Student: What is the target, and where does the binder sit?

Tutor: It is a bacterial protein containing a primosomal protein N C-terminal domain. The site comprises two exposed strands with neighboring helices and loops. All structures and rankings here come from computation, not from measured affinities.

Student: The target sequence is: MLAKGHHFPNVTLVGILDIDHGLFSYDFRASEKMAQMIVQVAGRAGREEKLGRVLLQTHHPEHPLLNSLIHQGYGTFAREALLERSAAQLPPITHQALMRCEATSQSSPAQFLKLVAALAEELAIKKVEVLGPVPAPMERRAGRYRYQLLLQSHEREPLHTLLDQLIPEITKLRESRQVRWSLDVDPVDLY

The starting 65-residue minibinder is: QNYEWEIVELDEEDDLDGGNVRAKVRKVIREARKVLRRDGEEIATVEIYRNPDNIVLEFETKVLV

Co-folded model of the target and the binder:
């Protein structure tokens, strides 16, 4: 189906290295691009009477996206992804706040953002979604681990009400002193 | 279209060299040999493709005689 439409007859196995970036992006375009790339690459593994073989390298073998792809197939995954993106070209306005967190320890940023997520859920502000925490896309520097938590709403006021109540509680957490964190309201991108 | 899928798990040791691509490639090649040997095959060639967001290995294989 693509411009490189011919098989390489002896290519029967393909491997895709370190796909974590595509697994943990909040940007639906990145997840869609990863899924399309996997299918495109898998299509190069031609076997006349047997299924092609694909190796996916990841830190997160349990990730739901992988489970869906492996057990339900790309067609089912693609339909589910399309349904989640209701009006593909005209998404509703989404107001966002992205919390970024980093430390030299791998566990500290994740633990901190788990506590923040729990505080956000306890505040129970309607119409605000809490997504994550997840590792930040790609830009890992040696010795520093970065995680992200996304708060979003179709309405501005509930989001800001949550933030006004959440931030004071965050500053009380002992864990906030073990990491470097920031809050980016209405972020330009989600990297 | 269905494929035979395998997960190659990375752990903390695989990140010790700052995410050294060569170490990750070697691990995938090692797992590929295991999969191929179960099917009575071996690696003939390996091609590495470096894209902006990913690295792909394509294996030409042959049946063990």
């Amino acid at each position: 189906m693509l411009a490189k439409g011919h098989h390489f007859p002896n290519v029967t196995l393909v491997g895709i290295l370190d796909i974590d970036h595509g697994l943990f992006s909040y940007d639906f375009r990145a997840s869609e691009k990863m899924a399309q790339m996997i299918v495109q690459v898998a299509g190069r593994a031609g076997r006349e009477e047997k299924l092609g073989r694909v190796l996916l390298q990841t830190h997160h073998p349990e990730h739901p996206l992988l489970n869906s792809l492996i057990h339900q197939g790309y067609g089912t995954f693609a339909r589910e992804a399309l349904l989640e993106r209701s009006a593909a070209q005209l998404p509703p306005i989404t107001h966002q706040a992205l919390m970024r967190c980093e430390a030299t320890s791998q566990s500290s940023p994740a633990q901190f953002l788990k506590l923040v997520a729990a505080l956000a859920e306890e505040l129970a502000i309607k119409k605000v979604e809490v997504l994550g925490p997840v590792p930040a896309p790609m830009e890992r520097r040696a010795g520093r681990y970065r995680y992200q938590l996304l708060l979003q709403s179709h309405e501005r006021e509930p989001l800001h009400t949550l933030l006004d109540q959440l931030i004071p509680e965050i500053t009380k957490l002992r864990e906030s002193r073990q990491v470097r964190w920031s809050l980016d309201v209405d972020p330009v991108d989600l990297y | 279209q269905n494929y035979e899928w395998e997960i190659v798990e990375l752990d903390e040791e695989d990140d010790l060299d700052g995410g050294n691509v060569r170490a990750k490639v070697r691990k995938v090649i090692r797992e590929a040999r295991k999969v191929l040997r179960r099917d009575g095959e071996e690696i003939a060639t390996v091609e590495i493709y470096r894209n902006p967001d990913n690295i792909v290995l394509e294996f030409e294989t042959k049946v063990l005689v």

How do they meet?

Tutor: The binder's first strand pairs with target G52 to T58, and its third with target T12 to L17. Its helix lies across target L13 and L17. This design is the current lead until a candidate outranks it, and every mutation is on the binder.

Student: What about L10M+L36Y+D39E?

Tutor: Binder L10 rests against target D18 and Q57 to H59, binder L36 touches target L13, and binder D39 forms a salt bridge with target R53. The candidate ranks far worse. No reliable pose emerges, so contacts cannot explain why.

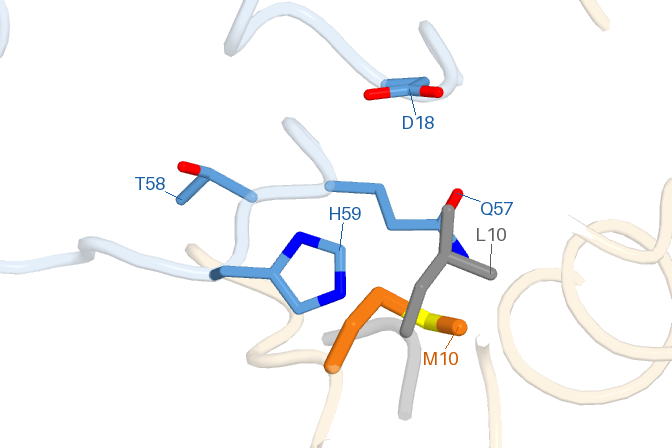
L10M near target D18, Q57, T58 and H59, with the old side chain gray, the new one orange and target residues blue. Throughout, dashed lines are the polar contacts of just the one model drawn; the text goes by what most predictions agree on, which may be fewer bonds.

Student: And E9R+A32E+T61S?

Tutor: The original residues touch target P61, L13 and T12, respectively, the last through a hydrogen bond. This is a far poorer predicted binder, with no trustworthy pose. A charge against target L13 may be costly, but that mutation is not isolated.

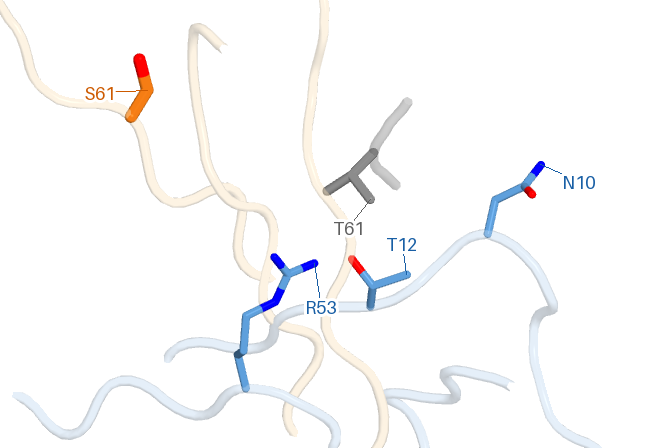
T61S near target N10, T12 and R53.

Student: How does L10F+F59I fare?

Tutor: Binder L10 sits by target H59, while binder F59 pairs its backbone with target T12 and L13 and leans on the latter. The combination is inferior by the score. Both replacements keep those partners, so the cause is unclear, though a distant salt bridge to target R47 disappears.

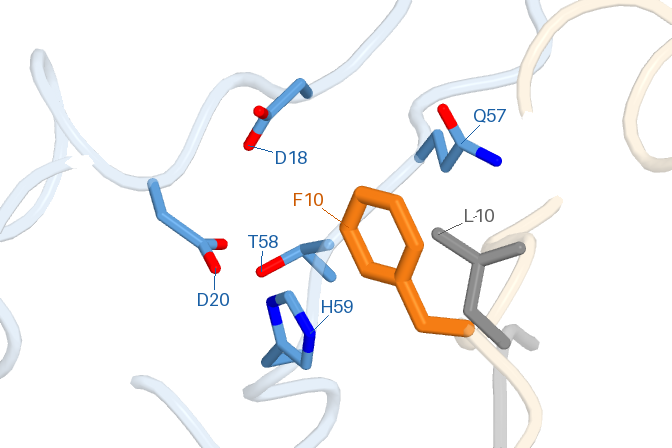
L10F near target D18, Q57, T58 and H59.

Student: What happens with Y3F+E41I?

Tutor: Binder Y3 hydrogen-bonds to the backbone of target A42 and G43, and binder E41 forms salt bridges with target R47 and R53. The candidate ranks worse. Phenylalanine stays in contact but lacks the hydroxyl, and isoleucine finds no steady partner. Either polar loss could matter.

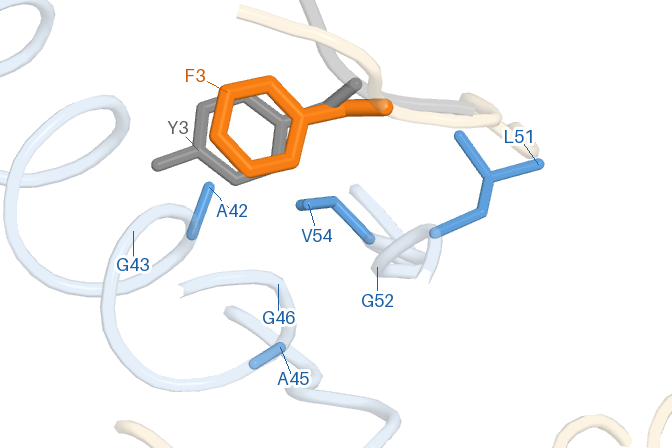
Y3F near target A42, G43, G52 and V54.

Student: What about W5T+D11T?

Tutor: Binder W5 covers target I38, V54, L56 and I70, whereas binder D11 only grazes target H59. The pair is predicted to be neutral, so the current lead stays. The threonine at position 5 still reaches target L56 and I70, which apparently suffices.

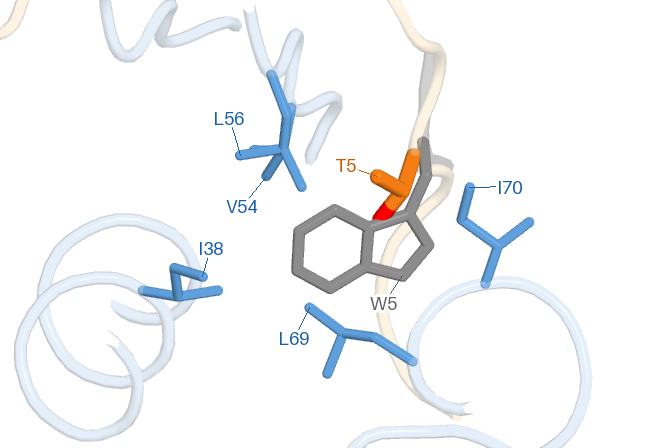
W5T near target I38, V54, L56 and I70.

Student: And N2S+E41D+E58K?

Tutor: Binder N2 touches target L51, and binder E41 pairs with target R47 and R53. Binder E58 contacts target V11 and V14 and forms a salt bridge with R44. These mutations are predicted to diminish binding greatly. Serine hardly reaches target L51, aspartate switches to target K50, and lysine touches target T12 instead. Reversing the charge beside an arginine is a plausible cause.

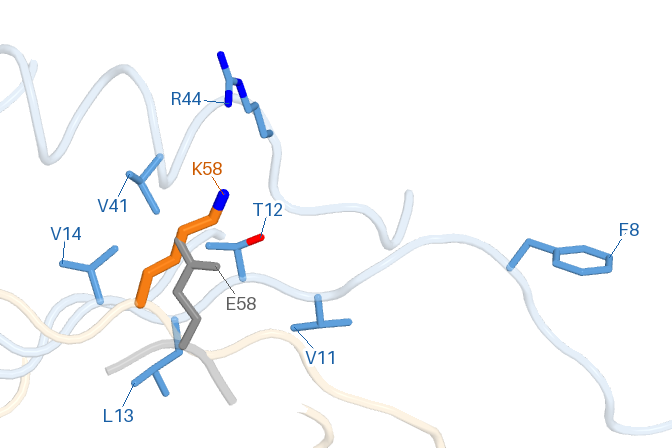
E58K near target V11, T12, V14 and R44.

Student: What does I7L+P52Q do?

Tutor: Binder I7 lies against target L56, P61 and I70, while binder P52 has no steady partner. The candidate ranks better and becomes the current lead. Leucine keeps those neighbors, glutamine brushes target K33, and binder E31 now meets target L55. Leucine's branching may suit this hydrophobic patch, or replacing proline may relax the loop.

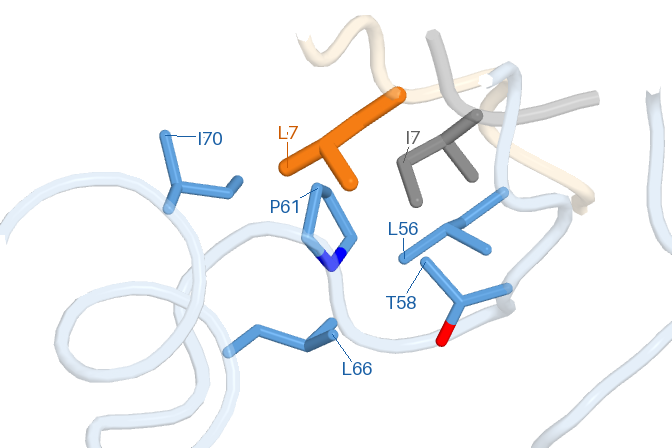
I7L near target L56, P61, L66 and I70.

Student: How about W5F+E41L+T61S?

Tutor: Binder W5 covers the patch around target L56, and binder E41 now pairs with target K50 and R53. Binder T61 hydrogen-bonds to target N10 and T12. The set is predicted to be deleterious. Phenylalanine remains well packed, but leucine has no steady contact, and serine keeps only target T12. Since position 5 tolerates threonine, the lost polar contacts seem likelier causes.

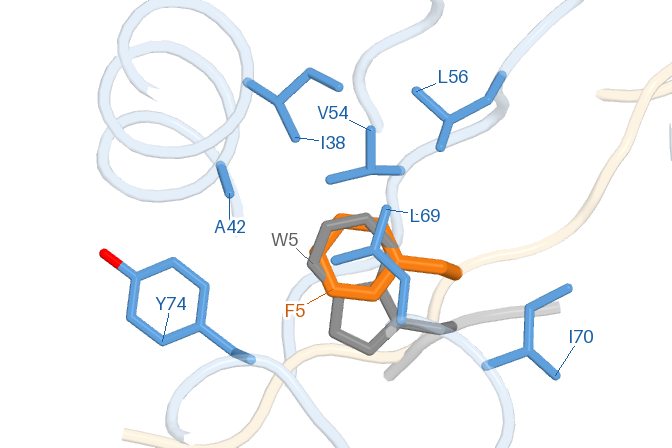
W5F near target I38, V54, L56, L69 and Y74.

Student: And E6S+L10E+K27L?

Tutor: Binder E6 pairs with the target strand and touches its L55, binder L10 sits against target D18, and binder K27 skims target Q57. The candidate is far inferior by the score, and its pose is uncertain. Glutamate beside target D18 could be repelled, though no contacts confirm this.

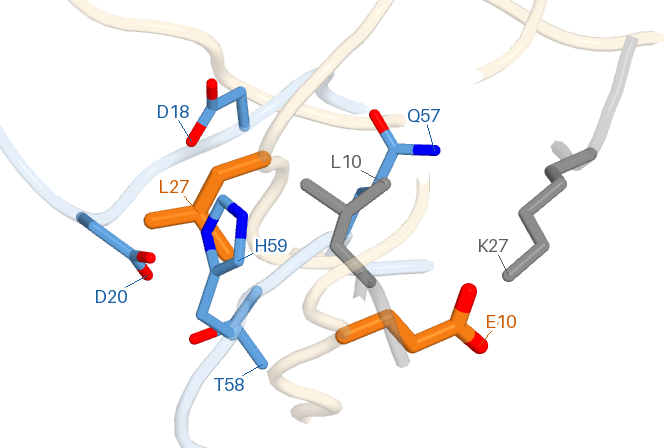
L10E and K27L near target D18, Q57 and H59.

Student: What about W5T+V25I?

Tutor: Binder W5 spans target I38, V54, L56 and I70, and binder V25 touches target L17. The ranking is essentially unchanged, and the current lead stays. Threonine again holds target L56 and I70, while isoleucine keeps target L17. The large ring appears dispensable.

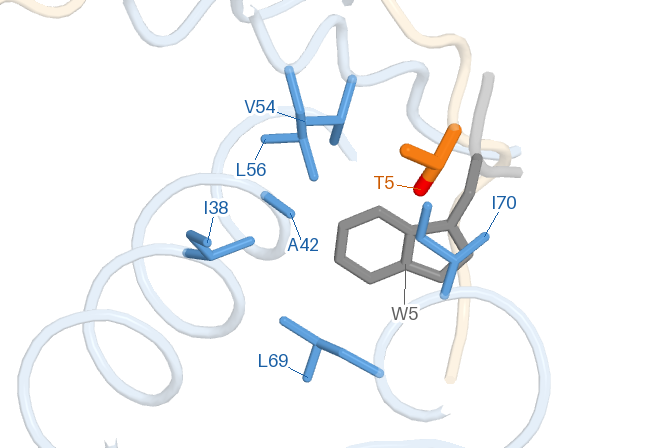
W5T near target I38, V54, L56 and I70.

Student: What comes of T45A+E47L+N54V?

Tutor: Binder T45 has no steady partner, binder E47 hydrogen-bonds to target H7, and binder N54 touches target I16, M34 and M37. This is a better predicted binder and becomes the current lead. Alanine and leucine both meet target F8, and valine rests on target M34. Nonpolar side chains probably suit these oily surfaces, although no single mutation can be credited.

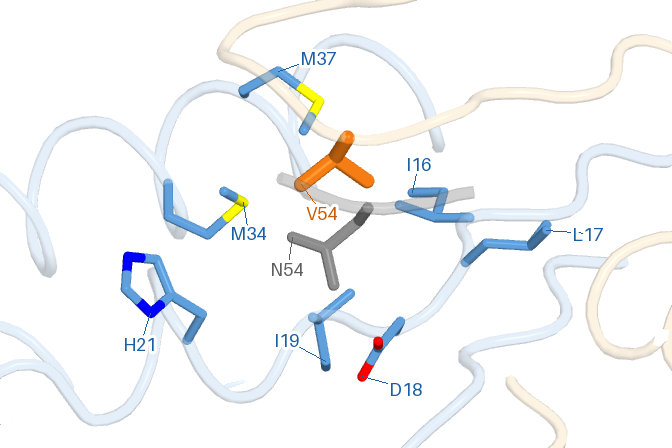
N54V near target I16, M34 and M37.

Student: And L57F+F59M?

Tutor: Binder L57 pairs its backbone with target G15 and touches L17, while binder F59 pairs with target T12 and L13. The candidate ranks far worse. The pose shifts, both positions lose steady contact, and binder A45 takes over the pairing with target T12 and L13. The original side chains may hold the third strand in place.

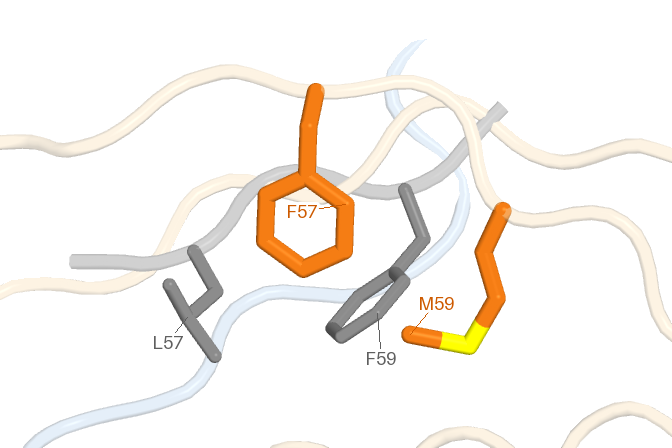
Close-up of F59M and L57F on the binder.

Student: How does Y3S+E12M+E58T fare?

Tutor: Binder Y3 lies on target A42, G43, G52 and V54, binder E12 has no steady partner, and binder E58 pairs with target R44. The set is predicted to be strongly deleterious. Serine loses contact, methionine and threonine only graze the target, and the first strand's pairing loosens. Losing the ring and the salt bridge probably weakens both strands.

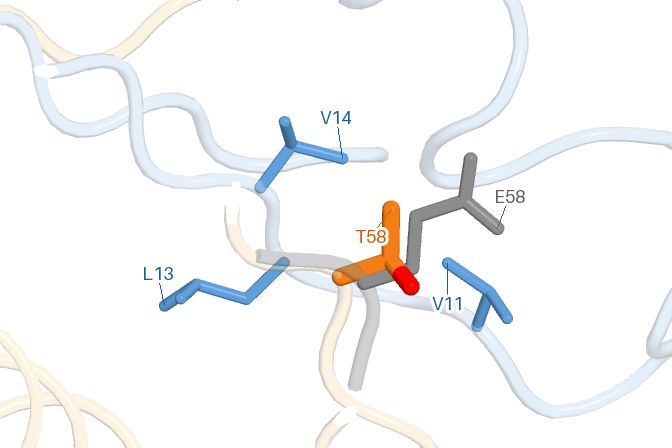
E58T near target V11, L13 and V14.

Student: What about V8S+E9L+L10M?

Tutor: Binder V8 pairs with target L56 and T58, binder E9 touches target P61, and binder L10 contacts target D18 and Q57 to H59. This is a much poorer predicted binder. Backbone pairing survives, but methionine no longer packs against target D18 or T58, and binder L7 loses target L66. Serine also favors strands less than valine does, yet these modest changes hardly explain so large a drop.

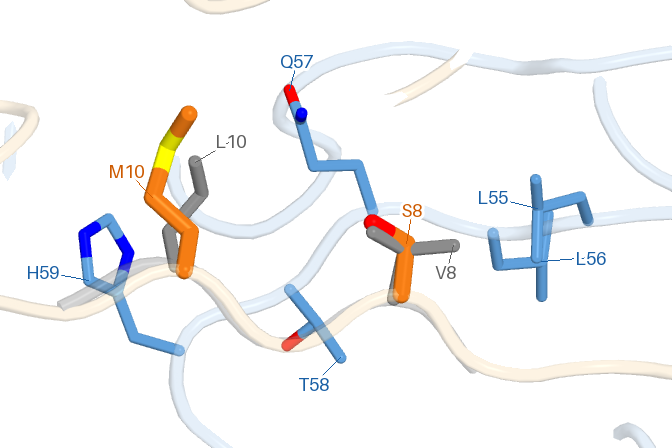
L10M and V8S near target L55 to H59.

Student: And L7I+V8I+A45T?

Tutor: Binder L7 touches target L56, P61, L66 and I70, binder V8 touches target Q57, and binder A45 meets target F8. The candidate ranks worse. Position 8 adds target L55, but position 7 loses target L56 and L66, and threonine leaves target F8. Those losses suggest that the two reversions undo useful packing.

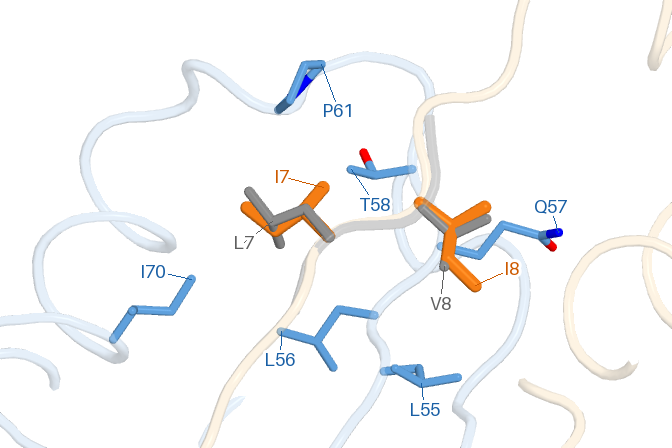
L7I and V8I near target L55, L56, P61 and I70.

Student: Which design is best overall?

Tutor: The one carrying I7L+T45A+E47L+P52Q+N54V, which ranks far better than the start and has a confidently predicted interface: QNYEWELVELDEEDDLDGGNVRAKVRKVIREARKVLRRDGEEIAAVLIYRNQDVIVLEFETKVLV

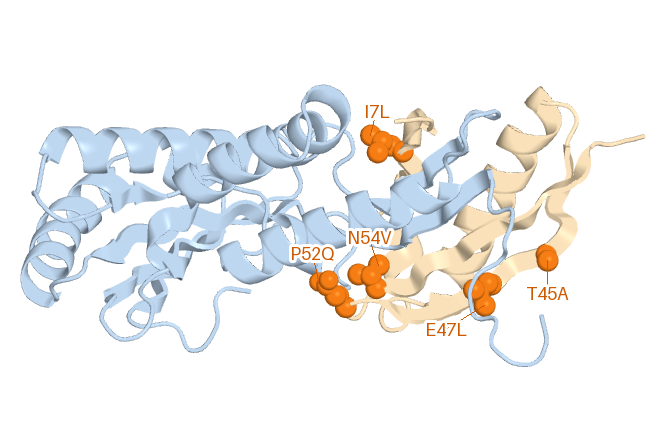
The final complex, with the target pale blue, the binder pale orange and the mutated side chains as orange spheres.

Student: So what does this target want from a binder?

Tutor: The predictions favor backbone pairing along both target strands, supported by fitted nonpolar side chains. On the binder, that means leucine at 7 and 10, valine at 8, leucine at 57 and phenylalanine at 59. They also favor nonpolar residues at 45 and 47 against target F8, and at 54 against target M34. Binder Y3 and the acids at 41 and 58, which face basic target residues, look worth keeping, while position 5 accepts threonine.

The predictions discourage reversing the charge near target R44, placing charge against target L13 or acid at position 10, and reshaping the third strand's hydrophobic side chains. Because every candidate combines mutations, each single-position preference remains an inference.